Q: An exposed loop phenylalanine stands out at this site on a thioredoxin domain-containing protein, the target of a 71-residue helical minibinder.

The target sequence is: MIELLFFTGKTCGVCKALKPKLLEAVQGNFPKVNIRVVDVEEEVEFTGQSMVFTLPVVIIKVDGREMARFARSFAVYEVLDKLKRLGGK

The starting binder is: MSRLMLNHLIFLVGLPNDAKKKRRIERKVRREFRKGKSTKEALDLLYRLAKKAMTDEQFEEFKRLVEKVVA

The predicted pose of the binder on its target:
């Protein structure tokens, strides 16, 4: 099971611009990947436990294990390429 | 105070602030941490700087978030 965690916040303009592009592309190319959007102000403990200290952040987990992490500046195609390499469907 | 906790607190103080204010606060707090000041001293400074940089409503929310980190 592949899960994509997208960390975002209320005041993050880059996050707001990225979110629709990322979700559309991932859902369209990998419909079986589970997407979880994490509001860092609502899930403070989980954010810290995930070691997320910047925004935006994408974490890809396979069977609960972190396999990839993208922080601050990255392109949607990098995330899609990693999902393909990890066997995303 | 661990470096991980400090990073988390700096992240939280930056959420309602522009990048310039965040960096100013971060620099001052990290300097005290490097000097080996106690966790209490560093946290007291952070609270003082945050209160000056935020509205009262923002500061109350910041305090609630910090309590989740330090609990």
């Amino acid at each position: 099971m592949i899960e994509l965690l997208f960390f975002t916040g209320k005041t993050c303009g880059v996050c707001k611009a990225l979110k629709p592009k990322l979700l559309e592309a991932v859902q369209g190319n990998f419909p079986k990947v589970n997407i979880r959007v994490v509001d860092v102000e609502e899930e403070v403990e989980f954010t810290g436990q995930s070691m997320v200290f910047t925004l935006p952040v994408v974490i890809i987990k396979v069977d609960g294990r972190e396999m990839a992490r993208f922080a601050r500046s990255f392109a949607v195609y990098e995330v899609l390429d990693k999902l393909k390499r990890l066997g995303g469907k | 105070m661990s470096r991980l906790m400090l990073n988390h607190l700096i992240f939280l103080v930056g959420l309602p602030n522009d990048a310039k204010k965040k960096r100013r606060i971060e620099r001052k707090v990290r300097r005290e941490f490097r000097k080996g000041k106690s966790t209490k001293e560093a946290l007291d400074l952070l609270y003082r700087l945050a209160k000056k940089a935020m509205t009262d409503e923002q500061f109350e929310e910041f305090k609630r978030l910090v309590e989740k980190v330090v609990a």

How do the two meet?

A: Every structure and outcome here is computed, and none comes from a binding measurement. That phenylalanine is target Phe53, and Leu4, Asn7, His8 and Phe11 of binder helix 1 gather around it. Binder Leu15 reaches target Val40 and Glu41, while Lys68 of binder helix 4 rests on Val44 in a target helix. Each round mutates the best design so far, called the parent sequence.

Q: What happens with Val69→Leu in helix 4?

A: Binder Val69 only grazes target Val44. Leucine is inferior by the score, so valine stays. The variant has no reliable pose, and contacts cannot explain the result.

Q: And His8→Tyr in helix 1?

A: Binder His8 lies against target Val44 and Phe53. The calculation disfavors tyrosine, and the parent sequence stands. No dependable arrangement emerges, though the longer, hydroxyl-tipped side chain may fit poorly between those nonpolar groups.

Q: Where do those two side chains sit relative to each other?

A: They approach the same target residue, Val44, from different binder helices.

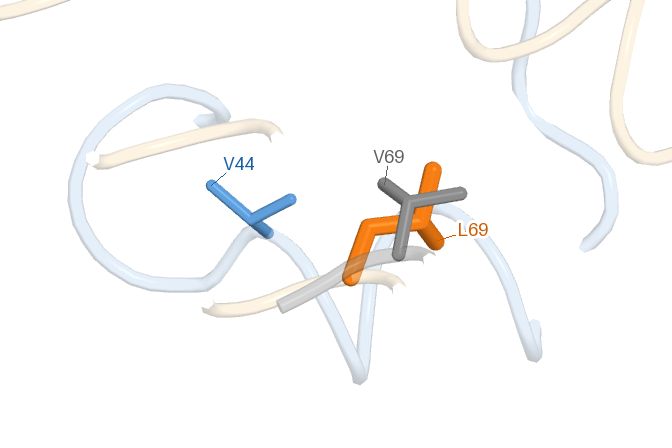
Binder Val69→Leu near target Val44, with the old side chain gray, the new one orange and target residues blue. Dashes in these pictures mark polar contacts in a single prediction; the text follows the consensus of the predictions, so the two can differ.



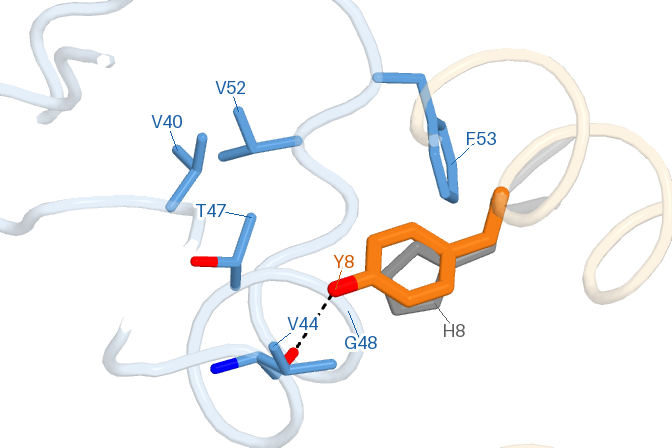
Binder His8→Tyr among target Val44, Thr47, Gly48 and Phe53.

Q: What about Leu4→Pro together with His8→Phe?

A: Binder Leu4, early in helix 1, touches target Met51 and Phe53, while His8 touches target Val44 and Phe53. The modelled interaction gets stronger, and both mutations enter the parent sequence. Pro4 keeps only Met51, but Phe8 covers target Val44, Thr47, Gly48 and Phe53. Binder Leu12 and Val69 also settle onto Val44. A nonpolar ring plausibly suits the shallow surface over a glycine, although this round cannot divide the credit.

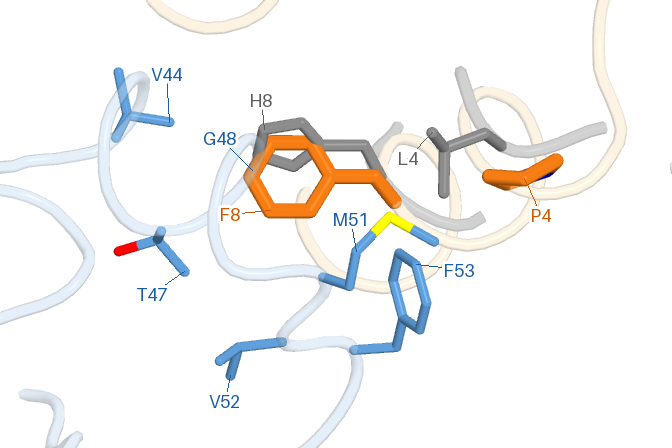
Binder Leu4→Pro and His8→Phe with target Val44, Thr47, Gly48, Met51 and Phe53.

Q: How does Leu45→Arg with Glu61→Arg fare?

A: Neither Leu45 in binder helix 3 nor Glu61 in helix 4 keeps a steady hold on the target. The pair is disfavored by the calculation and dropped. With no trustworthy pose and two simultaneous changes, the cause is unresolved here.

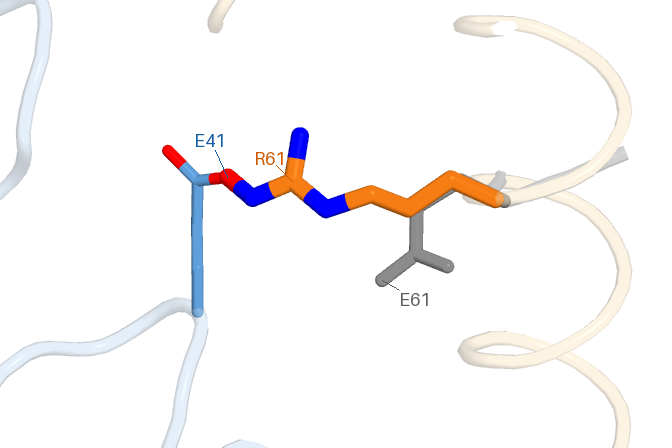
Binder Glu61→Arg beside target Glu41.

Q: What does Lys68→Met do?

A: Binder Lys68 leans from helix 4 onto target Val44. The modelled interaction gets weaker, so lysine remains. Methionine still meets Val44, so that contact does not explain the difference. Losing a positive charge near target Glu45 is one possibility.

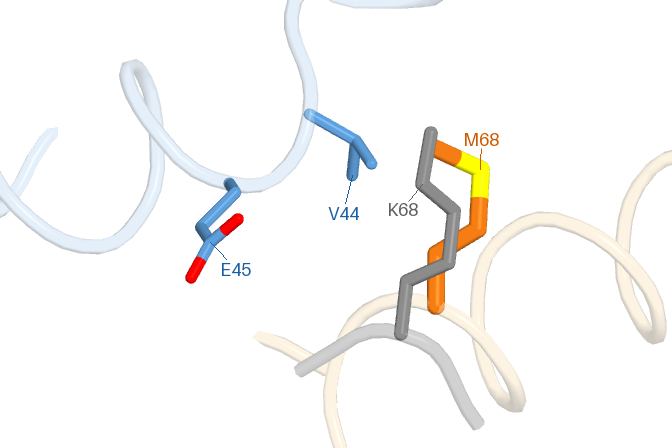
Binder Lys68→Met with target Val44 and Glu45.

Q: And Phe11→Leu, back in helix 1?

A: Binder Phe11 spans target Val40, Phe53, Thr54 and Leu55, all in loops. Leucine is predicted to be severely damaging and is not kept. The binder's placement becomes uncertain. Leucine is hydrophobic too, but probably lacks the reach and flat face needed to cover this patch.

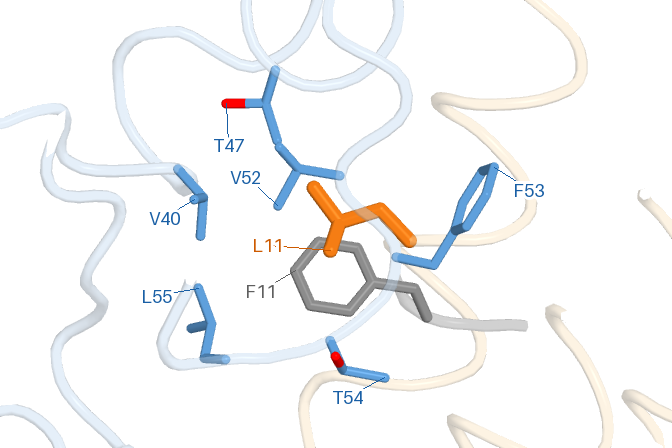
Binder Phe11→Leu among target Val40, Phe53, Thr54 and Leu55.

Q: What comes of pairing Pro4→Ile with Leu12→Phe?

A: In binder helix 1, Pro4 touches target Met51 and Leu12 touches target Val44. This variant is far inferior by the score, leaving the parent sequence unchanged. It yields no credible pose. A bulky ring might crowd Val44, but either mutation could be responsible.

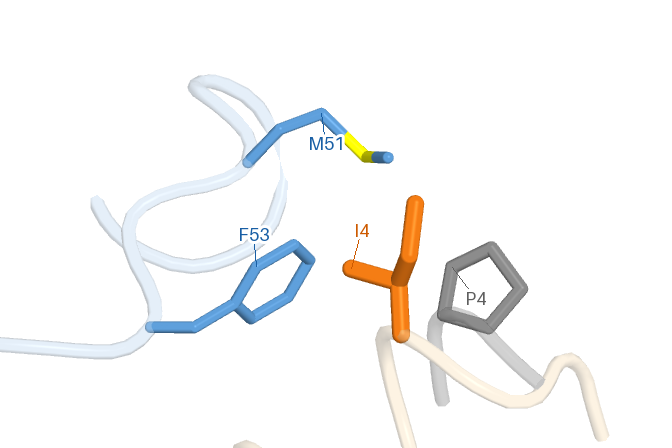
Binder Pro4→Ile, overlaid on the parent's pose, with target Met51 and Phe53.

Q: How about Phe11→Tyr?

A: The binder's Phe11 ring sits among target Val40, Phe53, Thr54 and Leu55. Tyrosine is strongly disfavored by the calculation, so phenylalanine stays. No reliable contacts can be read. The only addition is a hydroxyl, which may lack room or be costly to bury without a hydrogen-bond partner. Together with the leucine result, this suggests a need for both the shape and the nonpolar edge of phenylalanine.

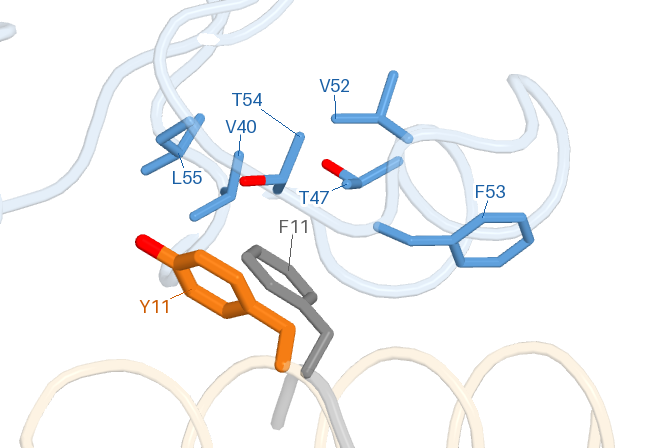
Binder Phe11→Tyr with target Val40, Phe53, Thr54 and Leu55.

Q: What follows from Leu15→Tyr plus Val69→Lys?

A: Leu15 in binder helix 1 makes a backbone hydrogen bond to target Thr11 and rests against target Val40 and Glu41. Binder Val69 now lies on target Val44 and Glu45. The modelled interaction gets much weaker, and both mutations are discarded. The pose is uncertain. Crowding by tyrosine or a charge placed against Val44 could each contribute.

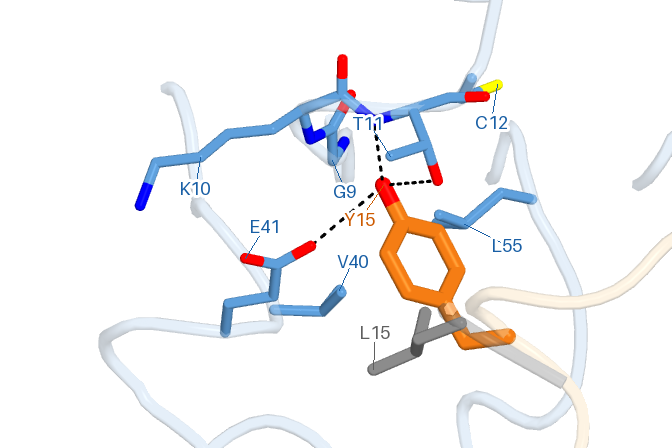
Binder Leu15→Tyr near target Thr11, Val40 and Glu41.

Q: And Phe8→Tyr with Leu65→Glu?

A: Binder Phe8 covers target Val44, Thr47, Gly48 and Phe53, and Leu65 in binder helix 4 also meets Val44. The combination is predicted to be highly damaging and is set aside. No convincing complex results. Tyrosine at this position was already disfavored relative to histidine, and glutamate brings negative charge toward an acidic region, so both are plausible causes.

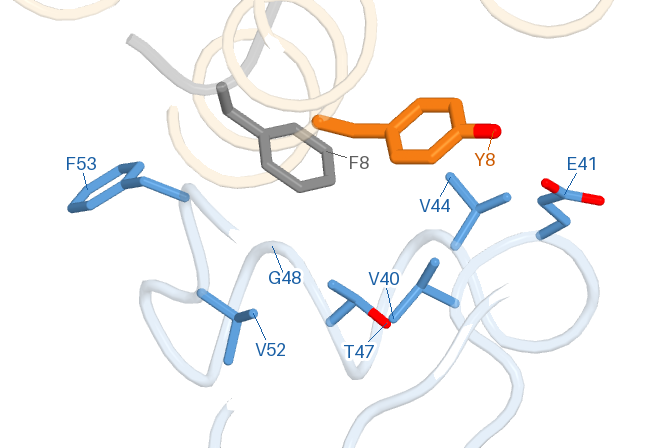
Binder Phe8→Tyr with target Val44, Thr47, Gly48 and Phe53.

Q: What does Glu61→Arg do alone?

A: Binder Glu61 has no steady contact in the parent sequence, though in the starting design it lies near the like-charged target Glu41. Arginine is far superior by the score and is carried forward. It lies along Glu41 and forms salt bridges with target Glu41 and Glu42, which apparently outweighs its closeness to the positive target Lys10. This points to Leu45→Arg as the liability in the earlier pair, perhaps because it disturbs the binder's own fold.

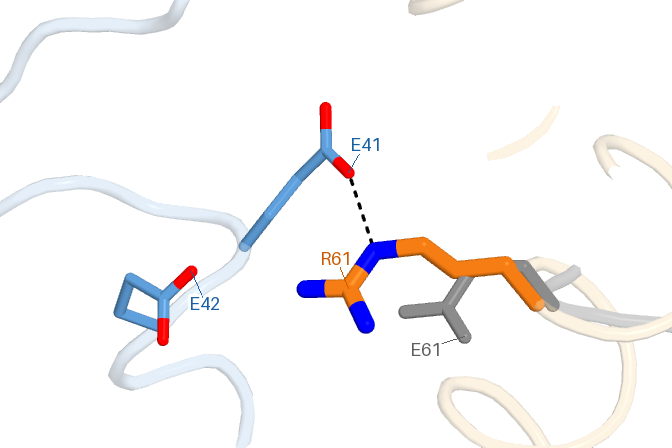
Binder Glu61→Arg with target Glu41 and Glu42.

Q: What if Phe8→His restores the starting residue?

A: Binder Phe8 rests across target Val44, Thr47, Gly48 and Phe53. The calculation heavily disfavors the reversal, and Phe8 is retained. Histidine hydrogen-bonds to the Val44 backbone and still touches the others. However, binder Leu15 loses target Val40, and binder Leu65 and Val69 lose Val44. This round isolates position 8, and suggests that phenylalanine seats the surrounding hydrophobic residues in a way that an added hydrogen bond cannot replace.

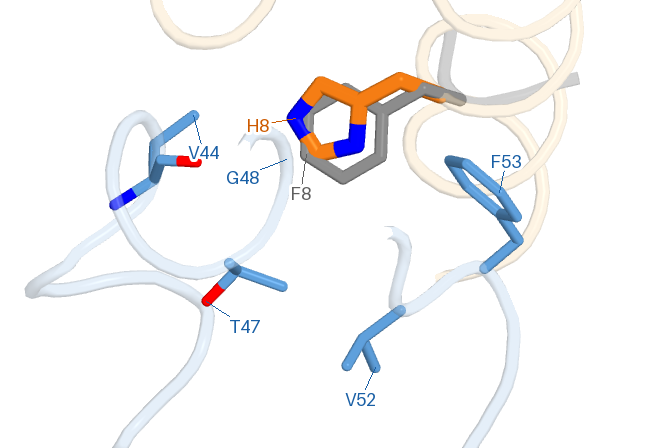
Binder Phe8→His among target Val44, Thr47, Gly48 and Phe53.

Q: How does Ala42→Leu in helix 3 turn out?

A: Binder Ala42 has no lasting contact with the target. Leucine is predicted to be highly advantageous and joins the parent sequence. It makes no lasting contact either, so the interface offers no explanation. The larger side chain might improve packing among the binder's helices.

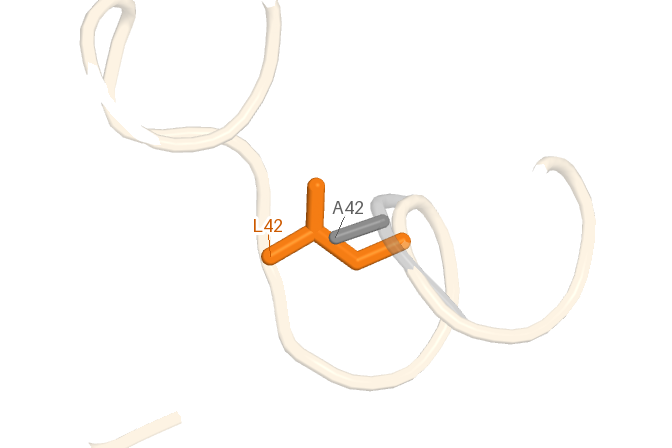
Binder Ala42→Leu, with no target residue close enough to draw.

Q: And Leu12→Ile?

A: Binder Leu12 presses on target Val44 from helix 1. With isoleucine the modelled interaction gets much weaker, so leucine stays. Ile12 merely brushes Val44, and binder Pro4 loses target Met51. The two side chains are isomers, so branching closer to the backbone probably spoils the fit.

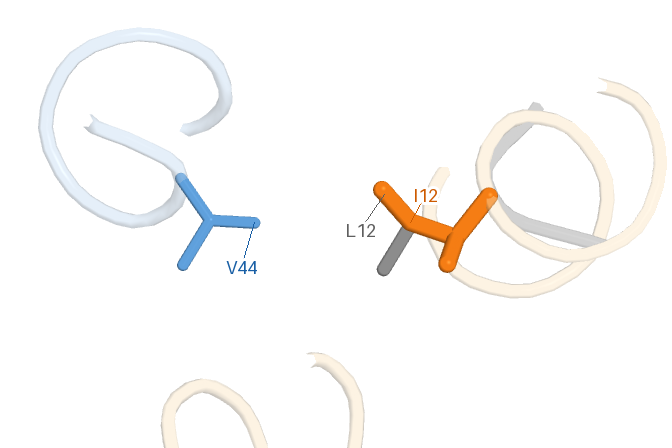
Binder Leu12→Ile beside target Val44.

Q: What about Glu67→Lys in helix 4?

A: Binder Glu67 does not consistently touch the target. The mutation is predicted to be tolerated, with essentially no change, and the parent sequence keeps glutamate. Lysine finds no steady target partner either, which may be why this charge reversal matters so little.

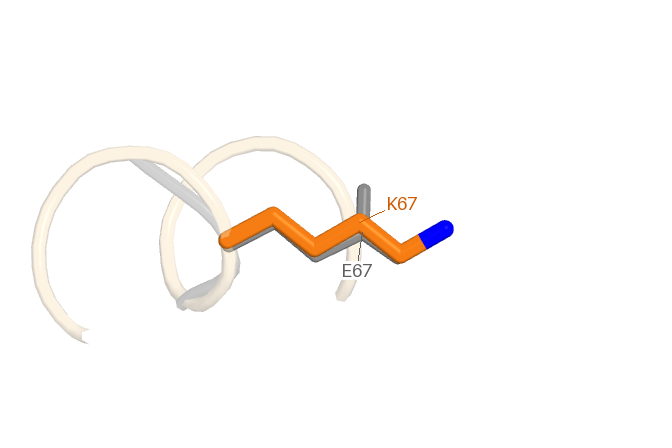
Binder Glu67→Lys, with no target residue within drawing distance.

Q: What happens with Pro4→Arg and Leu65→Lys?

A: Binder Pro4 touches target Met51, while binder Leu65 lies against target Glu41 and Val44. By the score the pair is far inferior, and neither is adopted. Arg4 reaches target Met51 and Phe53, and Lys65 keeps leucine's contacts while adding a salt bridge to Glu41. Yet binder Lys68 and Val69 come away from Val44. Disturbed packing there may outweigh the new contacts, although neither mutation can be singled out.

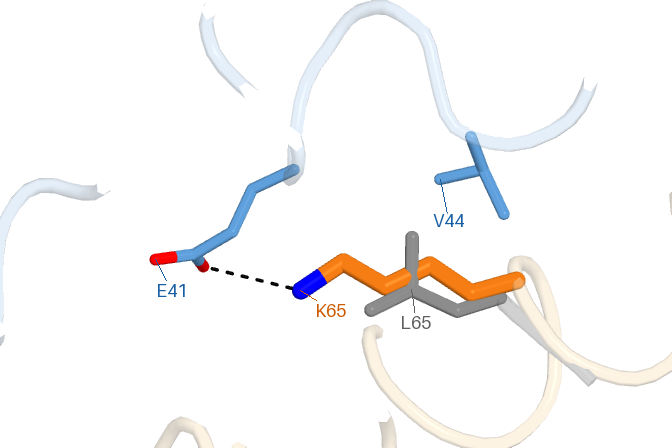
Binder Leu65→Lys with target Glu41 and Val44.

Q: Which design ranks best overall?

A: It carries Leu4→Pro, His8→Phe, Ala42→Leu and Glu61→Arg. It is far superior to the start by the score, and its interface is predicted with confidence.

Its sequence is: MSRPMLNFLIFLVGLPNDAKKKRRIERKVRREFRKGKSTKELLDLLYRLAKKAMTDEQFERFKRLVEKVVA

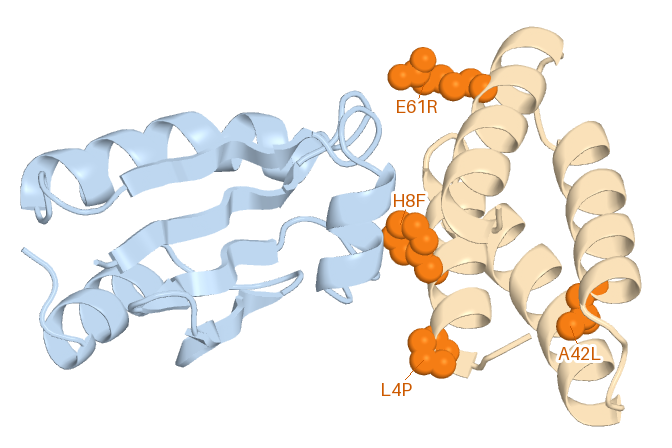
The whole final complex, with the target pale blue, the binder pale orange and side chains that differ from the start as orange spheres.

Q: What does this target want from a binder?

A: The predictions favor two phenylalanines on binder helix 1. Phe8 covers target Val44, Thr47, Gly48 and Phe53, while Phe11 covers target Val40, Phe53, Thr54 and Leu55. Binder Leu12, Leu65 and Val69 surround Val44 with aliphatic side chains, joined by Lys68, which also reaches target Glu45. At the edges, binder Pro4 meets target Met51, Asn7 meets Phe53, and Leu15 meets target Thr11, Val40 and Glu41. The calculation also favors arginine at binder position 61, facing the acidic Glu41, and leucine at binder position 42, away from the interface.

The predictions argue against histidine or tyrosine at binder position 8, leucine or tyrosine at 11, isoleucine at 12, methionine at 68 and, in the starting design, leucine at 69. Charges at 45, 65 and 69 are suspect too, though they appear only in paired mutations. Overall, the favored designs keep close nonpolar packing around target Val44 and Phe53 and place complementary charge beside it.